Side-chain changes in a minibinder against a DksA/TraR zinc finger protein

A phenylalanine projects from a helix of the target, the Zinc finger DksA/TraR C4-type domain-containing protein from Actinomycetes, amid aliphatic side chains, threonines and charged residues. A 79-residue minibinder lays two helices across this site. However plausible, the structures and binding effects described here are computed predictions, not measurements.

Target sequence: MIIAPHHTETAPDQPLELLRTMLEEQFVLQTRRLTELTIYGRLPGHAGYDPNTLDILTTSARQAIADTAQALRRMTEGTYGRCEQCQRPIPLGRLREVPHARYCTRCHRHRGS

Starting binder sequence: MDDSDEFFERVFREFIKQFQRFLEILLKEFEEALSSDTPDTDSLKELWKSFIELIEDFAETMTRLLEFFEDQRRRRRRR

Predicted starting complex, target first:
């Protein structure tokens, strides 16, 4: 029986491998950023950052790692590229712009601005 | 080399670079505190407290990274 439409029968493996590389690169970058910001937060003077700005940046880096990790898990589980709300395929164009996207364009619009 | 091994290595290399940077900062700040004419134990306590908290932050990050990669390996084996 046919498994998910994003499996080997309907989607070429090259776009998936490119997206995996993009997610892995983002994971490495955000790990560096999170650890740098952690150091800044414990320095006298916070490396010149305002404390509120530093908190925002640290939270953003932590969120980016979490989003990226979840996308990589979905790739390993075989569920990557499916909208988590309606189960339809997420358009490849959207995934190229936002590789960690969880929702198709329509469902994303309904969840927020 | 396996792409999964390369990814794991890159992530932990970045973490280790930042941990090394942390240790260098720690040593510099303690040397500066100890070079005063009259060492201030309150300042040393505050400095040490701050660095203990940073060690805890790094340990939490390391734990999360290890759990992620272990979980990824388990999921790959089940497929």
């Amino acid at each position: 029986m046919i498994i998910a439409p994003h499996h080997t029968e309907t989607a070429p493996d090259q776009p998936l491998e490119l997206l995996r590389t993009m997610l892995e690169e983002q994971f490495v970058l955000q790990t560096r950023r999170l650890t740098e910001l952690t150091i800044y937060g414990r320095l006298p003077g916070h490396a010149g950052y305002d404390p509120n700005t530093l908190d925002i940046l640290t939270t953003s880096a932590r969120q980016a790692i979490a989003d990226t990790a979840q996308a990589l898990r979905r790739m390993t589980e075989g569920t990557y590229g499916r909208c988590e709300q309606c189960q339809r395929p997420i358009p490849l164009g959207r995934l190229r712009e936002v590789p960690h996207a969880r929702y198709c364009t329509r469902c994303h619009r309904h969840r927020g601005s | 080399m396996d792409d999964s091994d390369e990814f794991f290595e890159r992530v932990f290399r970045e973490f280790i670079k930042q941990f090394q940077r942390f240790l260098e900062i720690l040593l510099k700040e303690f040397e500066e505190a100890l070079s005063s004419d009259t060492p201030d134990t309150d300042s040393l306590k505050e400095l040490w407290k701050s660095f203990i908290e940073l060690i805890e932050d790094f340990a939490e990050t390391m734990t999360r990274l290890l759990e992620f990669f272990e979980d990824q390996r388990r999921r790959r084996r089940r497929r």

Each trial changes the parent, meaning the best binder so far, which is initially the starting design.

Trial 1 makes D57F, R64K and F68D in the second helix. Binder D57 touches target T38 and pairs with R42, binder R64 lies near target R62, and binder F68 rests on target F27, A69 and L72. The variant is predicted to perform far worse than the parent. The binder shifts, with F57 reaching target L34, R62 and I65, and D68 pairing with target R73 but approaching E77. Removing a ring from a hydrophobic patch is a likely cost, though no change is isolated.

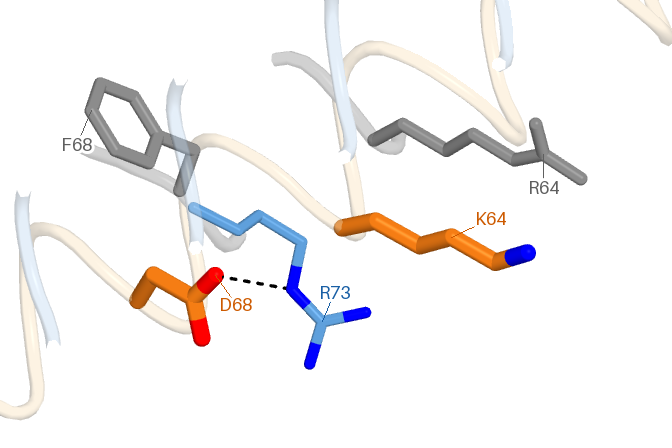
F68D and R64K near target R73, with the old binder laid onto the new pose, old side chains gray, new ones orange and target residues blue. Here and below, any dashes link polar atoms that lie close in one sampled model; the description keeps to bonds found in a majority of the models.

Trial 2 makes Q18V in the first helix, where the glutamine lies against target T35 and E36. In the model, this seems to hurt binding. Valine keeps both contacts and adds target I39, while binder E14 leaves target R32. A longer, polar side chain may better suit this partly charged surface.

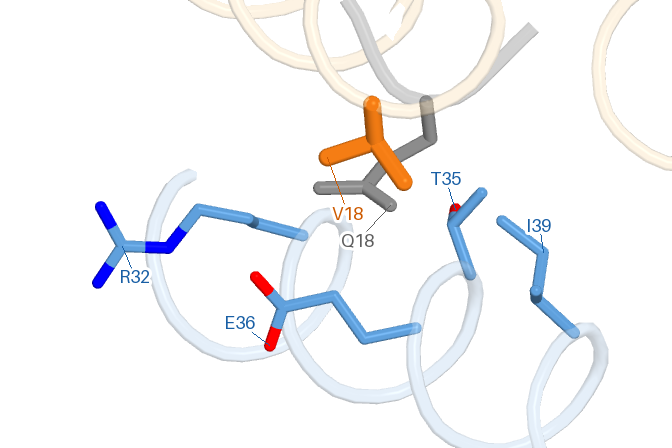
Q18V with target R32, T35, E36 and I39.

Trial 3 combines D2S, F7L and Q72L. Binder D2 has no lasting contact, F7 touches target E24, F27, V28 and L72, and binder Q72 meets target R73 and hydrogen-bonds to T76. The combination has essentially no effect on predicted binding. Binder L7 keeps only target E24 and F27, and the hydrogen bond disappears. New contacts from binder L65 and F69 to target T31 and F27, respectively, may compensate.

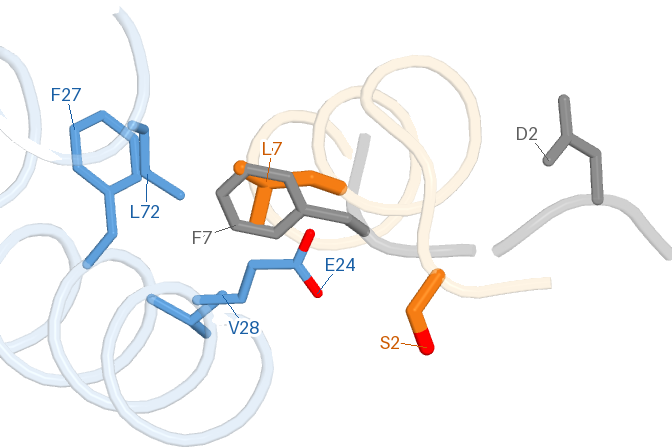
F7L and D2S with target E24, F27, V28 and L72.

Trial 4 makes F7Y, adding a hydroxyl to the ring that sits among target E24, F27, V28 and L72. Compared with the parent, it is predicted to reduce affinity sharply. Tyrosine keeps only target E24 and F27, and binder F15 leaves target T35. Leucine has the same reduced contacts at position 7 without an evident penalty, so the difficulty may be accommodating a hydroxyl in largely nonpolar surroundings.

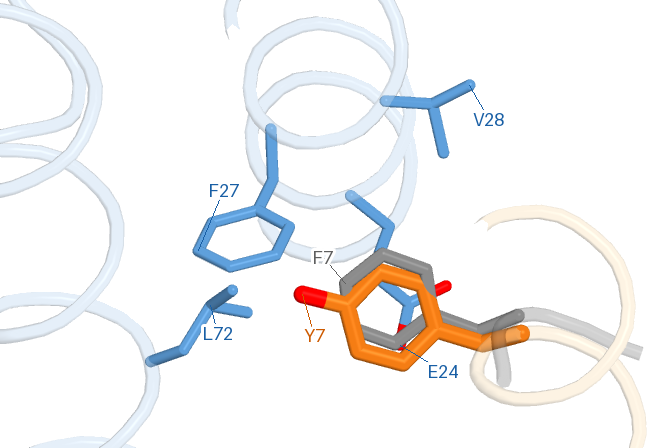
F7Y with target E24, F27, V28 and L72.

Trial 5 makes R76L late in the second helix, where the arginine touches target T76 and lies near the positive R20. The variant performs on par with the parent in the prediction. Leucine keeps the T76 contact and removes the like-charge pairing, suggesting that this repulsion costs little.

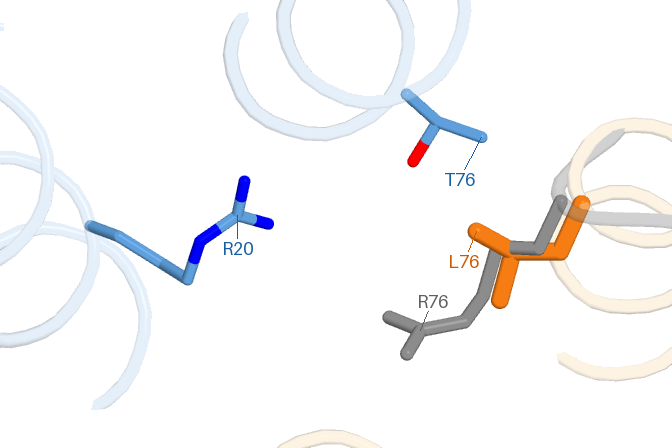
R76L with target R20 and T76.

Trial 6 makes E14M, Q18R and R21K in the first helix. Binder E14 touches target R32, Q18 touches target T35 and E36, and R21 grazes target E36 and Y40. The set seems binding-neutral in the model. M14 spreads over target V28, T31 and R32, R18 forms a salt bridge with target E36, and K21 has no stable partner. The cost of ordering flexible side chains may offset the added contacts.

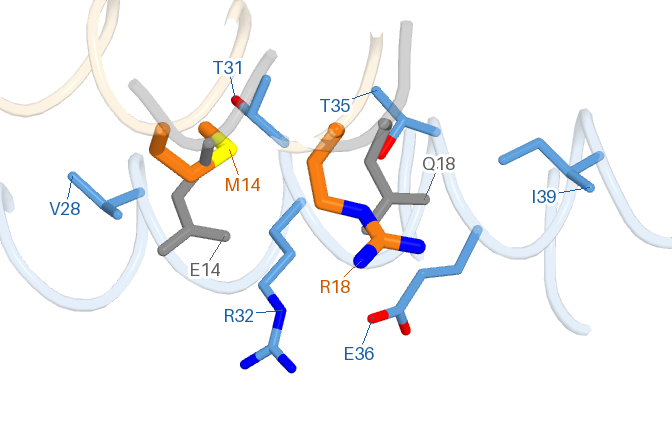
Q18R and E14M with target V28, T31, R32, T35, E36 and I39.

Trial 7 combines E14L, R21L and F58I. Binder E14 meets target R32, R21 skims target E36 and Y40, and F58, in the second helix, covers target T35 and I39. Together the changes greatly weaken predicted binding. L14 reaches the same residues as methionine did, but neither L21 nor I58 holds a contact. Isoleucine is probably too short to replace the ring, although the other changes may contribute.

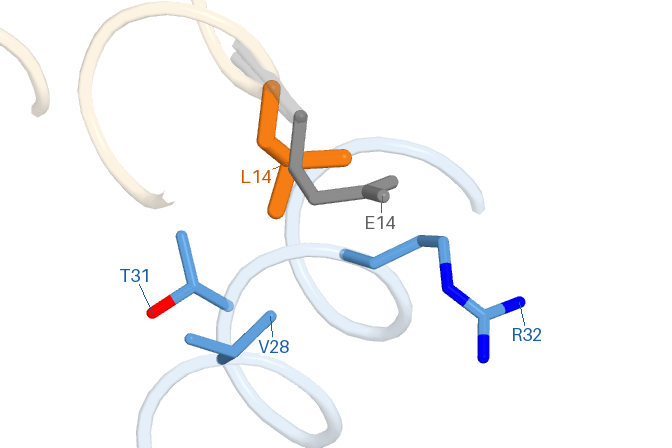
E14L with target V28, T31 and R32.

Trial 8 makes E14Y alone, replacing the glutamate beside target R32. Affinity is predicted to fall far below that of the parent. The binder cannot be placed reliably, so no contacts explain the loss. A rigid aromatic ring may simply fit poorly here.

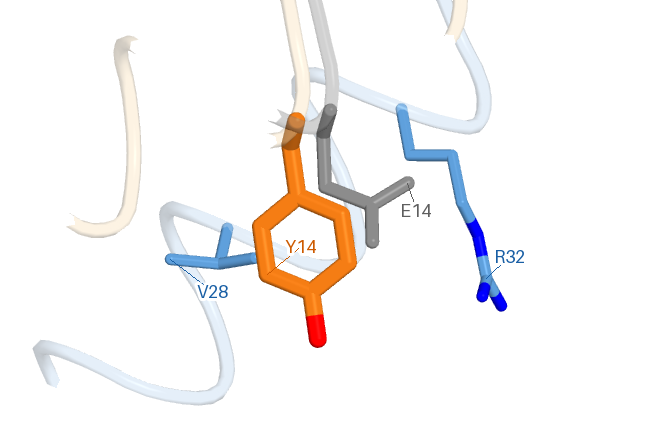
E14Y with target V28 and R32.

Trial 9 makes V11Y, R75H and R76N. Binder V11 rests on target F27, both arginines touch target T76, and binder R75 also pairs with target E77. The variant is computed to perform far worse than the parent. Its placement is uncertain. Tyrosine could crowd target F27, but that effect cannot be separated from the loss of the arginines.

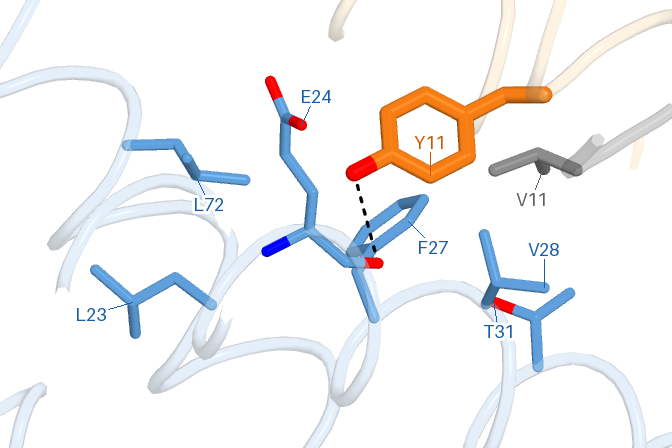
V11Y with target L23, E24, F27, V28, T31 and L72.

Trial 10 makes R10F, V11L and E29D in the first helix. Binder R10 and V11 touch target V28 and F27, respectively, while E29 brushes target L43 and P44. The set seems to hurt modelled binding severely. No dependable arrangement emerges. As in trial 9, position 11 grows, which hints at limited room without establishing it.

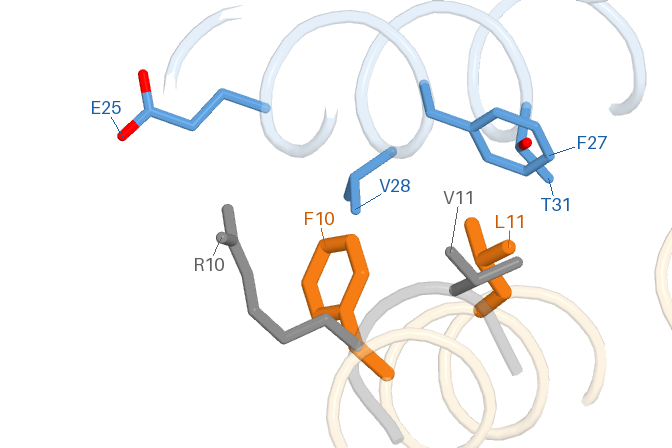
V11L and R10F, laid onto the earlier design's pose, with target E25, F27, V28 and T31.

Trial 11 makes Q72L alone, replacing the glutamine that touches target R73 and hydrogen-bonds to T76. The change improves predicted binding, and the variant becomes the parent. Leucine stays against target R73, and binder L65 gains target T31. A helix-favoring, nonpolar side chain along the arginine's aliphatic stem may outweigh the lost hydrogen bond. The accompanying changes in trial 3 apparently mask this benefit.

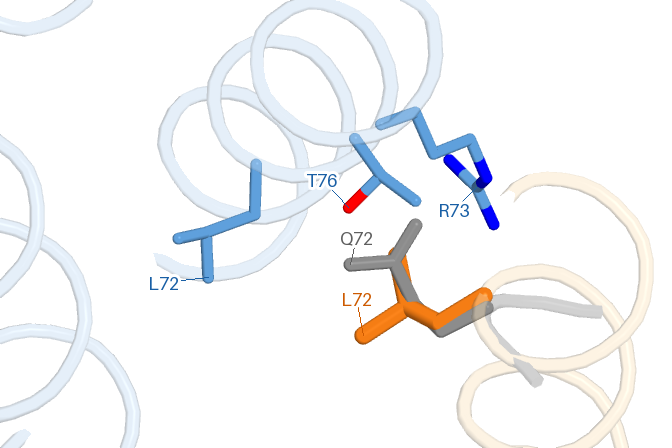
Q72L with target L72, R73 and T76.

Trial 12 makes F7V, E14Y and R75S. Binder F7 sits among target E24, F27, V28 and L72, E14 now only grazes target V28 and R32, and R75 touches target R73 and T76 and pairs with E77. The set is predicted to reduce affinity greatly relative to the parent. The complex has no reliable geometry. E14Y behaves this way alone and may suffice, leaving the other changes hard to judge.

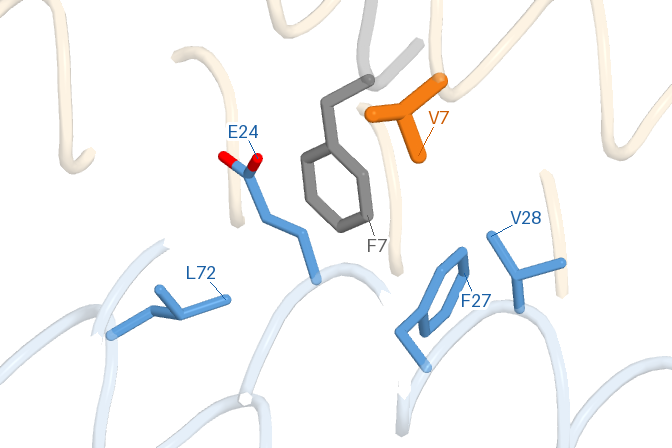
F7V with target E24, F27, V28 and L72.

Trial 13 makes D3R at the start of the first helix, where the aspartate lies near the similarly negative target E17. The variant is expected to perform on par with the parent. Arginine forms salt bridges with target E17 and E24 and a hydrogen bond to T21, but also presses against the positive R20. Repulsion and solvent exposure may cancel the gains.

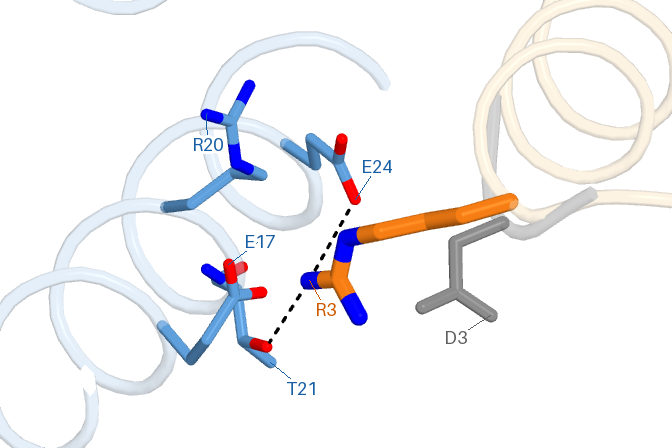
D3R with target E17, R20, T21 and E24.

Trial 14 makes R21M, replacing an arginine with no persistent contact in this parent. The change seems neutral for predicted binding. Methionine just reaches target E36 and I39, while binder F15 leaves target T35. The position appears too peripheral for a nonpolar side chain to add much.

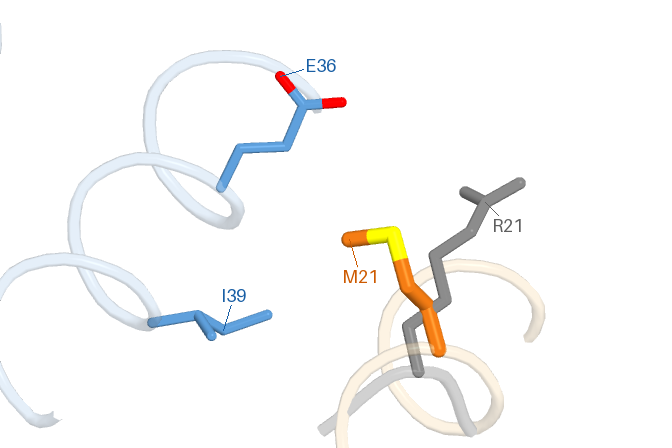
R21M with target E36 and I39.

Trial 15 makes F22M in the first helix, where the ring lies on target I39. The change improves computed binding and joins Q72L in the parent. Methionine keeps the I39 contact, binder E14 gains target V28, and binder L65 loses target T31. A flexible side chain may let the helix settle more comfortably, though the contacts do not clearly explain the gain.

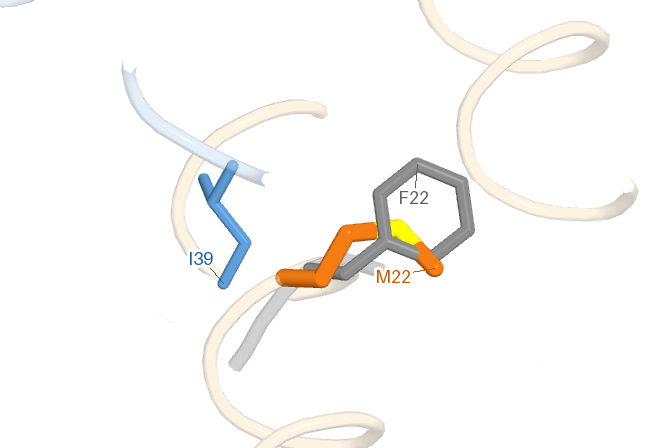
F22M with target I39.

Trial 16 applies D3R to the new parent, whose aspartate still lies near target E17. It is predicted to preserve affinity. Arginine again pairs with target E17 while approaching R20, apparently exchanging one like-charge neighbor for another. The parent is retained.

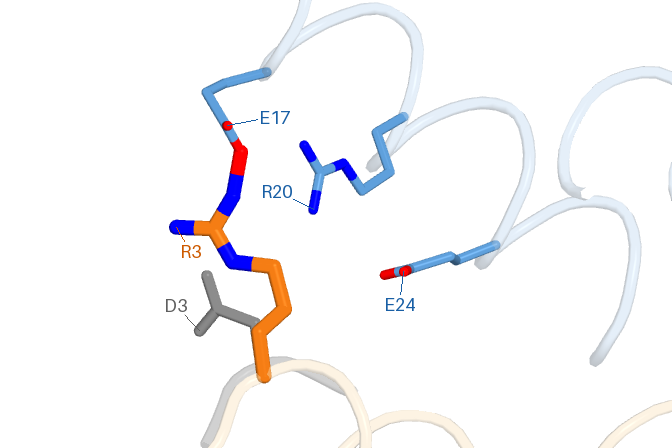
D3R with target E17, R20 and E24.

Trial 17 makes F7L alone, replacing the ring that contacts target E24, F27, V28 and L72. In the model, the variant performs about as well as the parent. Leucine keeps only target E24, and binder E14 loses target V28 and R32. As in trial 3, binder L65 and F69 reach target T31 and F27, so neighboring side chains may make up for the smaller residue.

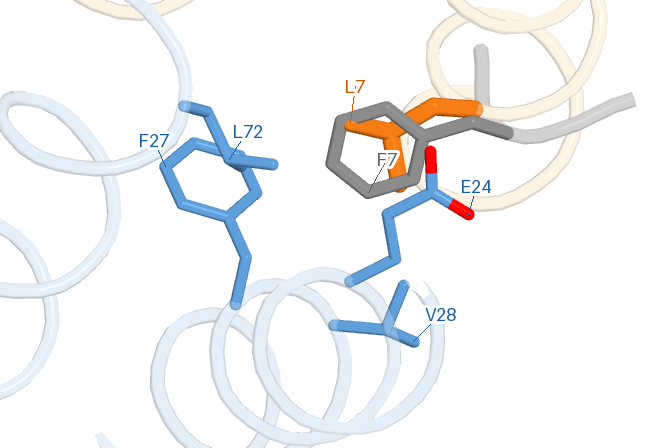
F7L with target E24, F27, V28 and L72.

Trial 18 makes L65Y, R75H and R76V in the second helix. Binder L65 touches target F27, R75 lies against target R73 and T76 and pairs with E77, and R76 grazes target T76. The set seems binding-neutral in the prediction. Y65 keeps target F27, adds I65 and hydrogen-bonds to T31. H75 hydrogen-bonds to target E77, and V76 rests on target T76. These gains may balance losing the salt bridge and the contact between binder F68 and target R73.

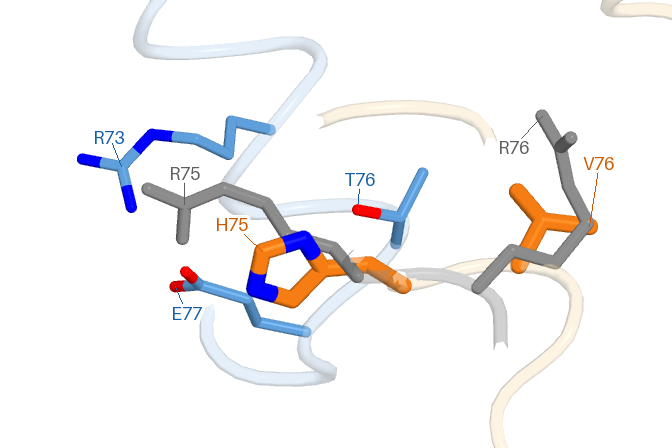
R75H and R76V with target R73, T76 and E77.

Trial 19 makes S4I, E53G and T61I. Binder S4 has no lasting contact, while in the second helix E53 forms a salt bridge with target R42 and T61 only brushes target T35. The combination improves predicted binding and is carried forward. I61 lies against target L34 and T35, I4 remains off the interface, and G53 gives up the salt bridge. Binder R10 moves from target V28 to pair with E24. Added hydrophobic packing at position 61 is a plausible explanation, but no variant isolates it.

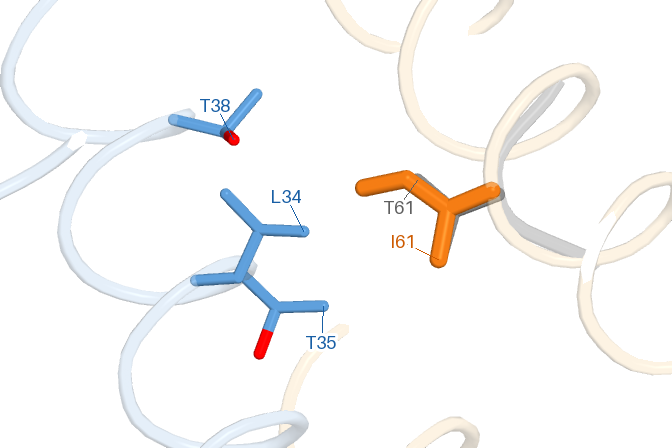
T61I with target L34, T35 and T38.

The best design overall carries S4I, F22M, E53G, T61I and Q72L. It is predicted to bind far better than the starting design, with a confidently modelled interface.

Final binder sequence: MDDIDEFFERVFREFIKQFQRMLEILLKEFEEALSSDTPDTDSLKELWKSFIGLIEDFAEIMTRLLEFFEDLRRRRRRR

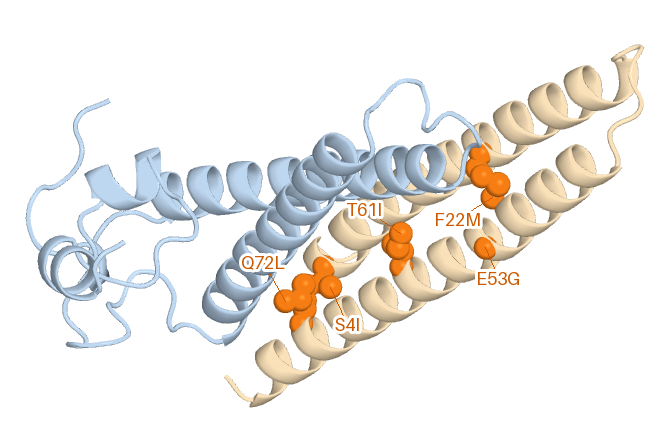
The final complex, with the target pale blue, the binder pale orange and side chains that differ from the start as orange spheres.

The predictions favor a binder that covers two nonpolar areas of the target. Around target F27, these are binder F7, V11, L65 and F68, with leucine tolerated at position 7. Along target L34, T35, T38 and I39, they are binder M22, L54, F58 and I61. Methionine is preferred to phenylalanine at binder position 22, and leucine to glutamine at position 72, beside target R73. Polar side chains line the edges: binder Q18 is preferred to valine, and binder R10, E14, R21, D57, D71 and R75 pair with target E24, R32, E36, R42, R73 and E77, respectively. Altering the charge at binder position 3, 21 or 76 makes little predicted difference.

The predictions most clearly disfavor tyrosine at binder positions 7 and 14. With less certainty, because the evidence comes from combined changes, they also argue against enlarging V11, shortening F58 or placing a charge at position 68.